Researcher: The binder covers a patch of strands and loops, with part of a nearby helix, on the UPF0125 protein I596_2553 from Rhodanobacteraceae.

The target sequence is: MAEPSIRVEIAYADAAHQFLAEHRFAAGTTLAQALEASEVDRICRITWRTLAVGVWSRQAAPDTVLADGDRIEIYRPLKADPKDARRRRAAKGKPPRQP

The starting design, an 84-residue minibinder, is: MSKEVREALKELREAYAEGQKVINNPENYSIDDLEELIEKHIKILEKVISSPKFRGNKKLIRTRADLRLNADVLQSILDEKEAQ

Here is the predicted structure of the unmutated complex.
């Protein structure tokens, strides 16, 4: 019997690209192999190896072996926690108190 | 389905819908609007992701993952507006 395939979703999004696609791979496929085969870098104009990647919101290494039903997610950096950034901006640009 | 899971799904779905409104019409929203909405997304994601009781729930896991993608798109829109 042929080896069973696994179903893997690959997800990435930004303002210009919203990539979400299901792929089928051989059992034993790694995260890196799946991302290379998907051509997500070319399609979305990114370099996934410079970004955080995960499986179902848990950071994962490129050599992670995938399971059926996995979703690989490629994350963009969010700026510093918006609460912290607001606090830093407020501290810097806070108007002087008037007595 | 537990009360906690039901409430988490509701919160995730409501935030997702809010984000999608902005993503679909970004010209109608200010930098301040985007910053506020991104902060809301992150707070909800942190709350849900930190609870181990949600780990086996397929619908909640998928809905949370979709909300993270909203945050990525919103951040990208904010970056574009700040560059203009």
């Amino acid at each position: 019997m042929a080896e069973p395939s696994i179903r893997v979703e690959i997800a990435y999004a930004d303002a210009a690209h919203q990539f979400l696609a299901e792929h089928r791979f051989a059992a034993g496929t790694t995260l890196a192999q799946a991302l290379e085969a998907s051509e997500v870098d070319r399609i979305c104009r990114i370099t996934w190896r410079t970004l955080a990647v995960g499986v179902w919101s848990r950071q994962a290494a490129p050599d992670t072996v995938l399971a059926d039903g996995d979703r690989i997610e490629i994350y963009r950096p969010l700026k510093a926690d918006p609460k912290d950034a607001r606090r830093r901006r407020a501290a810097k640009g806070k108007p002087p108190r008037q007595p | 389905m537990s009360k906690e899971v039901r409430e988490a799904l509701k919160e995730l779905r409501e935030a997702y819908a809010e984000g999608q409104k902005v993503i679909n019409n970004p010209e109608n929203y200010s930098i301040d609007d985007l910053e506020e909405l991104i902060e809301k997304h992150i707070k909800i994601l942190e709350k849900v992701i930190s609870s181990p009781k949600f780990r086996g729930n397929k619908k909640l896991i998928r809905t949370r993952a979709d909300l993270r993608l909203n945050a990525d798109v919103l951040q990208s829109i904010l970056d574009e507006k700040e560059a203009q």

How do they meet?

Modeller: The structures and the changes in binding are all predictions, and none is a measurement. The binder's third helix makes most of the contacts, running from the target's Trp56 and Arg71 past Ala13 and Tyr75 to Leu78 and Lys79. Each candidate alters one binder residue and is compared with the working design, the best one so far.

Researcher: What does Asp72→Gly do, in the third helix?

Modeller: Predicted affinity increases. Asp72 rests against the target's Arg76, whereas glycine only grazes Arg76 and Leu78. Binder Ala65 also moves from the target's Trp56 to Glu73, and binder Leu69 from Ala11 to Tyr75. The aspartate forms no salt bridge, so removing it may spare the cost of burying an unpaired charge. Gly72 enters the working design.

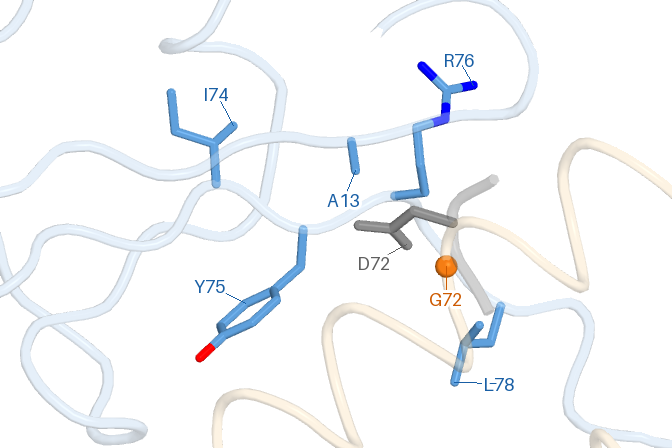
Asp72→Gly, with the old side chain in gray, the new in orange, and target residues including Ala13, Arg76 and Leu78 in blue. The close-ups each come from a single predicted structure, whose polar contacts are dashed; only those that persist from model to model count as bonds in the text.

Researcher: And its neighbour, Val73→Ala?

Modeller: Predicted binding is improved. Alanine keeps valine's contacts with the target's Ala13 and Asp14, while Gln20, Ile23 and Asn24 of the binder's first helix now reach the target's Gln18. A smaller side chain plausibly lets that helix approach, and alanine also suits helices better than valine does. Ala73 is carried forward.

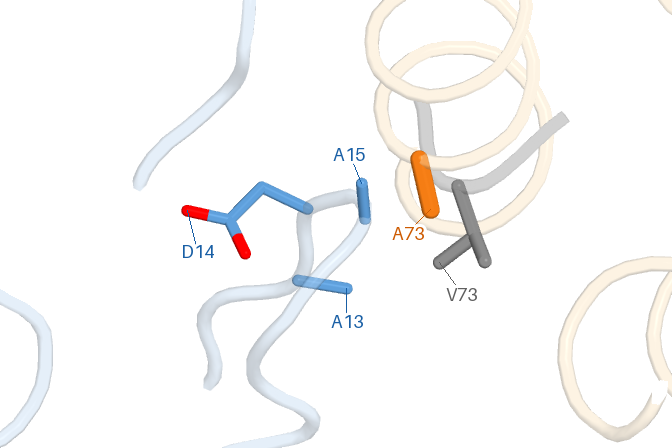
Val73→Ala beside the target's Ala13, Asp14 and Ala15.

Researcher: What about Ile49→Leu, in the second helix?

Modeller: Predicted binding is essentially unchanged. Neither residue makes lasting contact with the target, although the binder shifts position and its Glu82 loses a salt bridge to the target's Lys79. Ile49 stays.

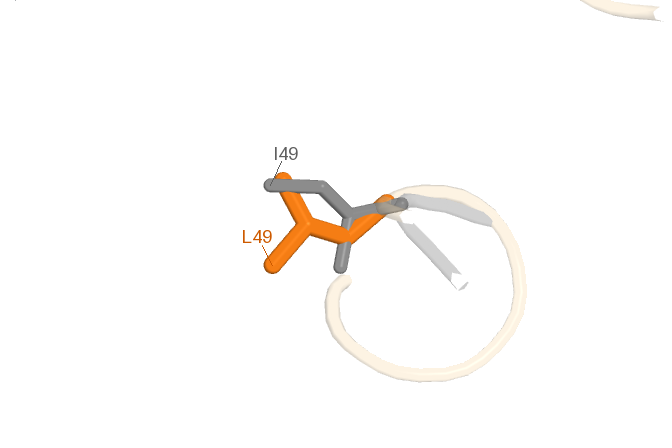
Ile49→Leu, with the old binder laid onto the new pose and no target residue near enough to draw.

Researcher: How does Gly72→Val fare?

Modeller: Predicted affinity decreases sharply. Valine presses against the target's Arg76 and Leu78, which glycine only brushes, and the binder shifts. Binder Arg68 loses its hydrogen bond to the Arg76 backbone and its contact with Leu78, while Ala65 returns from the target's Glu73 to Trp56. A branched, nonpolar side chain seems to wedge the helix out of place, so Gly72 remains.

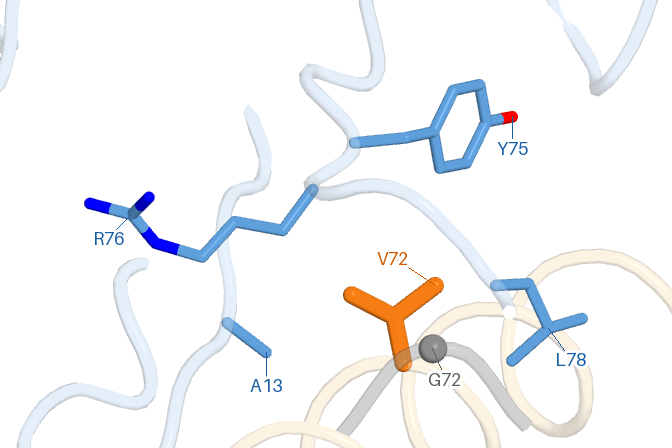
Gly72→Val among the target's Ala13, Tyr75, Arg76 and Leu78.

Researcher: What happens with Glu36→Asp, in the second helix?

Modeller: It is expected to make little difference. The side chain shortens but keeps its charge, and neither version engages the target steadily. The working design retains Glu36.

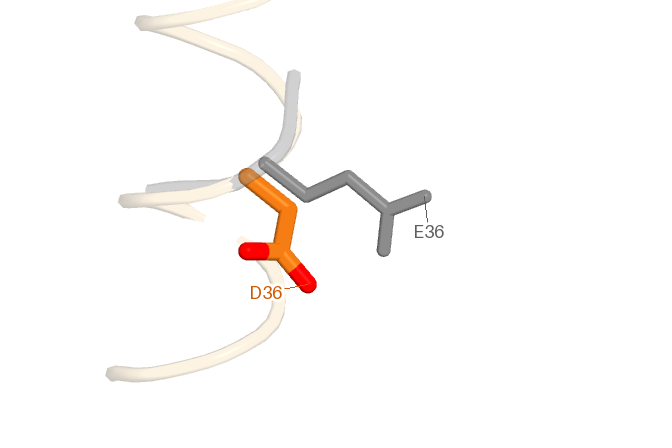
Glu36→Asp, with no target residue close enough to show.

Researcher: And Glu80→Leu, near the end of the third helix?

Modeller: Predicted affinity stays about level. Like glutamate, leucine only skims the target's Ala15, so it probably buries little nonpolar surface. Binder Glu82 also loses its salt bridge to Lys79. Leucine is not adopted.

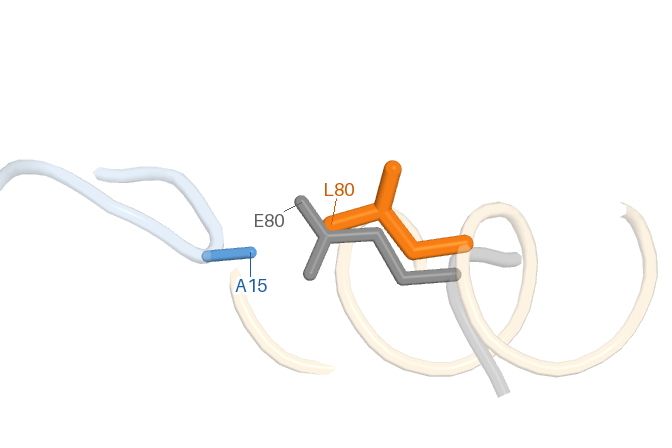
Glu80→Leu near the target's Ala15.

Researcher: What does Glu80→Gln give?

Modeller: There is no appreciable change in predicted binding. Glutamine removes the charge while keeping the shape and the same faint contact with the target's Ala15, which suggests the charge matters little. Glu80 stays.

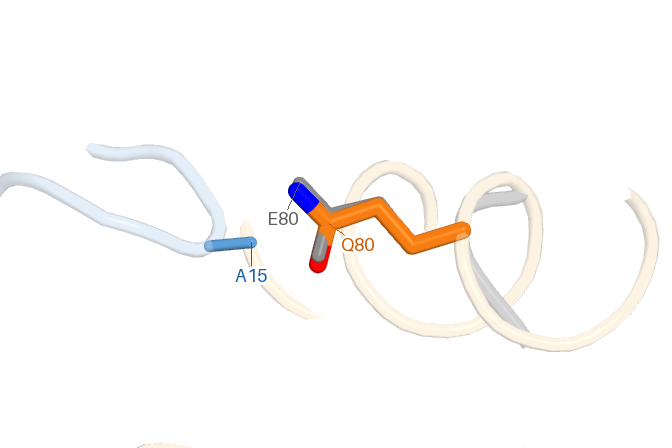
Glu80→Gln alongside the target's Ala15.

Researcher: And Glu80→Ile?

Modeller: Predicted binding is again unchanged. Isoleucine, too, hardly reaches the target's Ala15. Acidic, neutral polar and nonpolar residues all behave alike at this edge of the interface, and the working design keeps its glutamate.

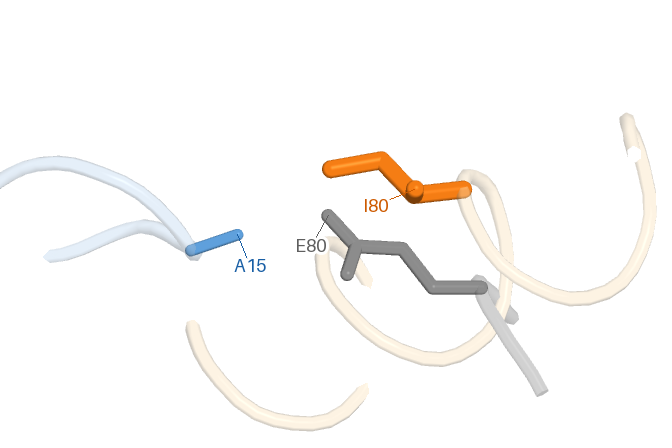
Glu80→Ile next to the target's Ala15.

Researcher: What comes of Arg68→Gln, in the middle of that helix?

Modeller: That replacement is expected to hurt. Arginine lies against the target's Tyr75 and Leu78 and hydrogen-bonds to the backbone of Arg76. Glutamine keeps only the Tyr75 contact, and the salt bridge from binder Glu82 to Lys79 goes too. The shorter side chain apparently cannot span this loop, so Arg68 is retained.

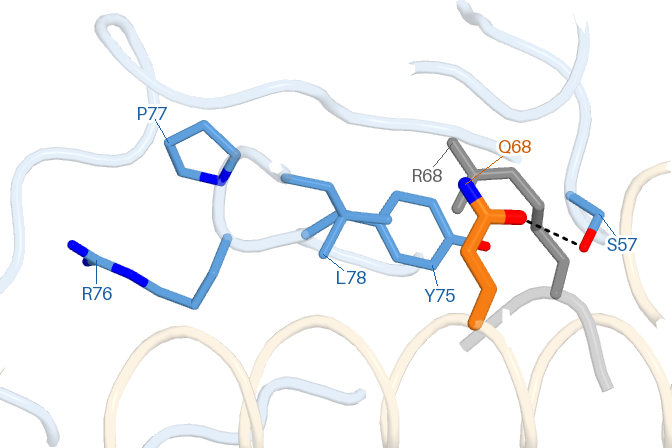
Arg68→Gln facing the target's Tyr75, Arg76, Pro77 and Leu78.

Researcher: How about Ala73→Ser?

Modeller: Predicted affinity is much the same. Serine still touches the target's Asp14 and adds hydrogen bonds to its backbone and to Gln18, but gives up Ala13. Elsewhere, binder Ile42 gains the target's Ala80, while binder Ile23 and Asn24 let go of Gln18. The gains and losses may cancel, and Ala73 remains.

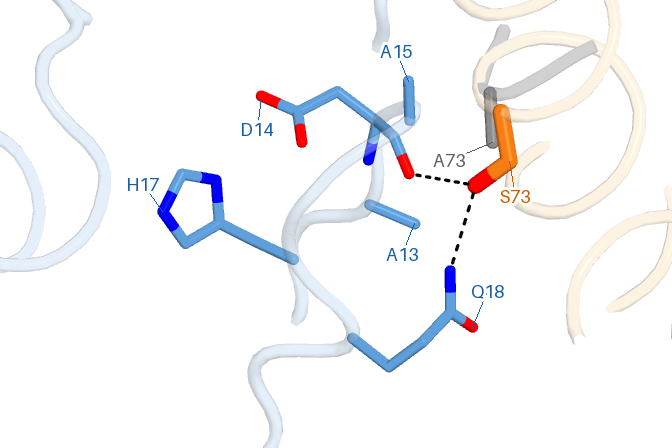
Ala73→Ser with the target's Ala13, Asp14 and Gln18.

Researcher: What is the effect of Gly72→Asn?

Modeller: Predicted binding is about unchanged. Where glycine makes only glancing contact, asparagine nestles against the target's Ala13, Tyr75 and Arg76 and hydrogen-bonds to the backbone of Ala13, Ile74 and Arg76. However, binder Ile23 and Asn24 lose Gln18, and Ala65 trades Glu73 for Trp56. Gly72 stays.

Size alone therefore cannot explain this position. A neutral amide may pay for its bulk by bonding to the target's backbone, which valine's side chain cannot do and aspartate, lacking a hydrogen-bond donor, would do poorly.

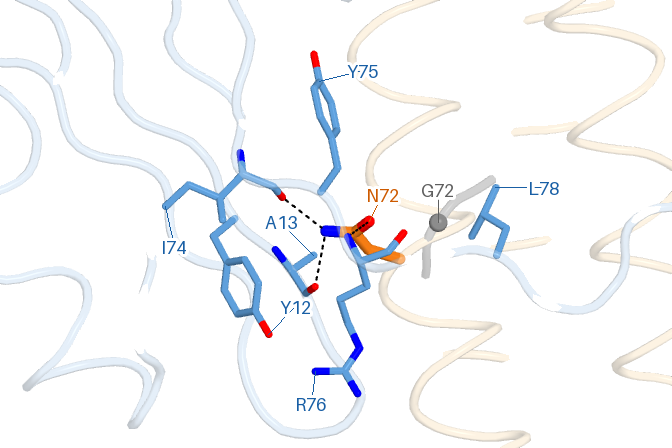
Gly72→Asn amid the target's Ala13, Ile74, Tyr75 and Arg76.

Researcher: What about the charge reversal Glu82→Arg, near the binder's C-terminus?

Modeller: It is expected neither to help nor to hurt. Glutamate's salt bridge with the target's Lys79 disappears, and arginine finds no stable partner. Binder Ser76 also loses its hydrogen bond to the Ala15 backbone. The bridge seems to contribute little, perhaps because it is exposed to water. Glu82 is kept.

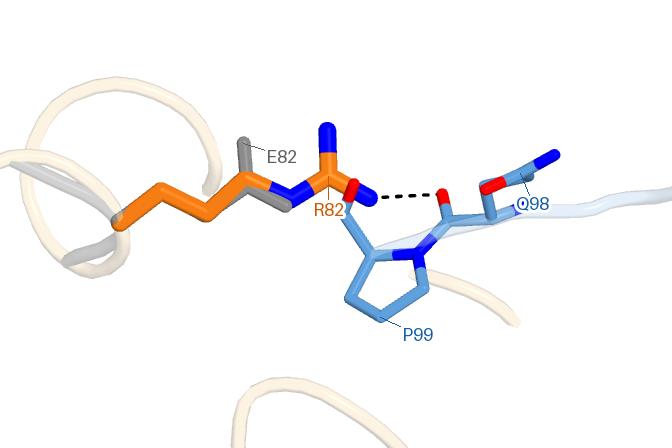
Glu82→Arg near the target's Gln98 and Pro99, with the old binder laid onto the new pose.

Researcher: And Ala65→Ser, earlier in the third helix?

Modeller: This replacement is expected to help. Alanine simply rests on the target's Glu73, whereas serine hydrogen-bonds to Arg71 and Glu73 and sits against Trp56. Binder Leu69 loses Tyr75, and Glu82 loses Lys79. A hydroxyl probably satisfies these charged target residues while adding very little bulk. Ser65 joins the working design.

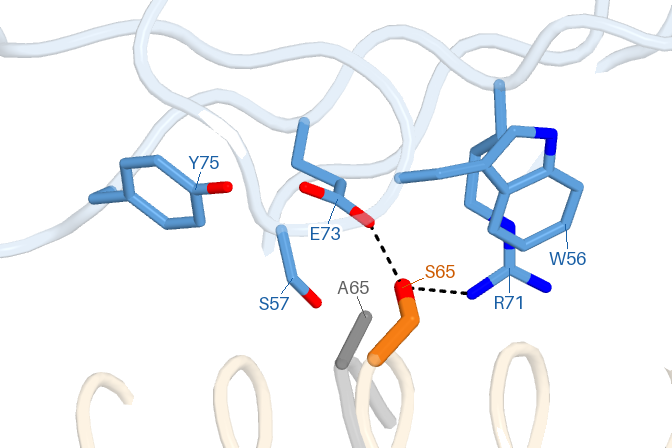
Ala65→Ser beside the target's Trp56, Arg71 and Glu73.

Researcher: What does Arg55→Trp do, in the loop before that helix?

Modeller: It leaves predicted binding roughly where it is. Arginine has no consistent target contact in the working design, while tryptophan settles against the target's Ser57 and Arg58. The contacts do not explain why that brings no gain. Arg55 stays.

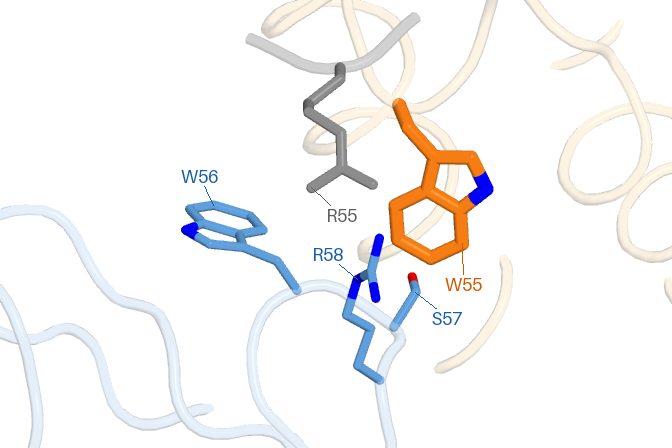
Arg55→Trp by the target's Trp56, Ser57 and Arg58.

Researcher: How does Arg68→Tyr compare?

Modeller: Predicted binding is reduced. Tyrosine touches the target's Ser57 and Pro99, abandoning arginine's contacts with Tyr75 and Leu78 and its bond to the Arg76 backbone. As with glutamine, losing that hold on the loop is the likely cost. Arg68 remains.

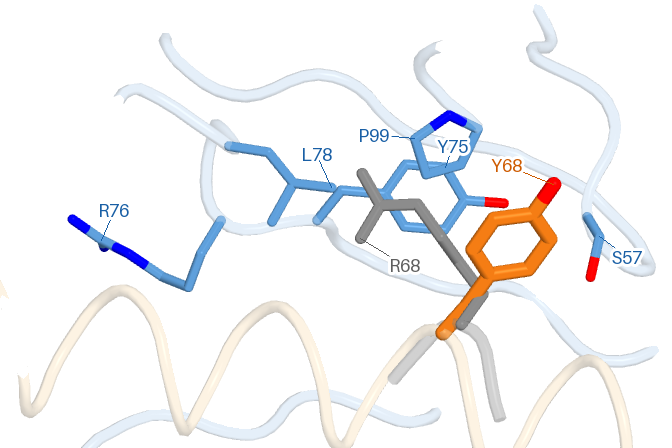
Arg68→Tyr with the target's Ser57, Tyr75, Arg76, Leu78 and Pro99.

Researcher: And Ser65→Gln?

Modeller: Predicted affinity decreases steeply. Glutamine preserves serine's contact with the target's Trp56 and its hydrogen bonds to Arg71 and Glu73, and adds a bond to Ser57. Binder Arg62 and Leu69 also gain contact with Arg71 and Tyr75, respectively. These contacts do not account for the drop, though crowding is possible at a site where the smaller alanine and serine both do better. Ser65 is retained.

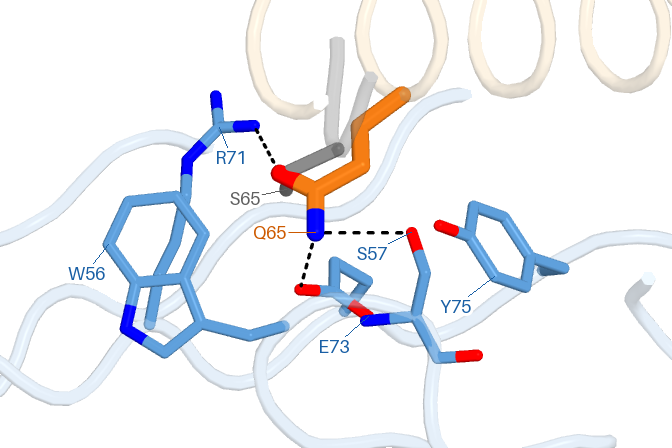
Ser65→Gln among the target's Trp56, Ser57, Arg71 and Glu73.

Researcher: Which design comes out best overall?

Modeller: The one combining Asp72→Gly, Val73→Ala and Ala65→Ser. Its predicted binding is greatly improved over the starting design, and its interface is modelled with confidence.

Its sequence is: MSKEVREALKELREAYAEGQKVINNPENYSIDDLEELIEKHIKILEKVISSPKFRGNKKLIRTRSDLRLNAGALQSILDEKEAQ

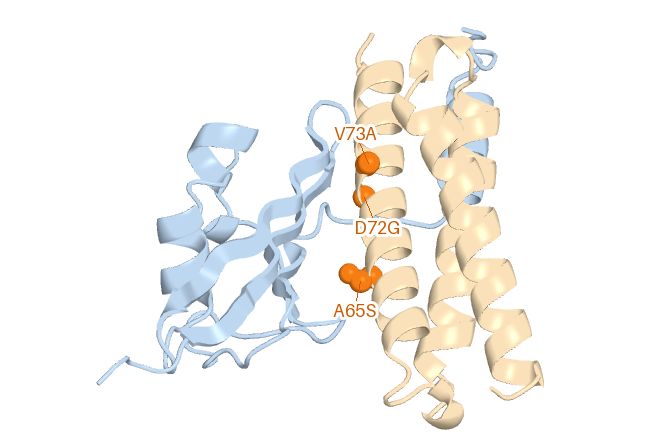
The final complex, with the target in pale blue, the binder in pale orange and the side chains that differ from the start as orange spheres.

Researcher: So what does this target want from a binder?

Modeller: The predictions favor a helix that lies close to the target, with small side chains at binder positions 65, 72 and 73. Serine suits 65, facing the target's Arg71 and Glu73. Glycine suits 72, with asparagine about equal, and alanine or serine suits 73, against Asp14. Position 68 favors arginine, which reaches across Tyr75 and Leu78 to the Arg76 backbone.

Around these, binder Ile61 covers the target's Trp56, and Ile42 covers Leu78. Binder Arg62, Asp66, Asp79 and Glu35 form salt bridges with Glu9, Arg71, Lys79 and Arg89, respectively, though no candidate tests these supporting positions. The replacements at 36, 49, 55, 80 and 82 make little predicted difference.

The predictions argue against glutamine at 65, glutamine or tyrosine at 68, aspartate and especially valine at 72, and valine at 73.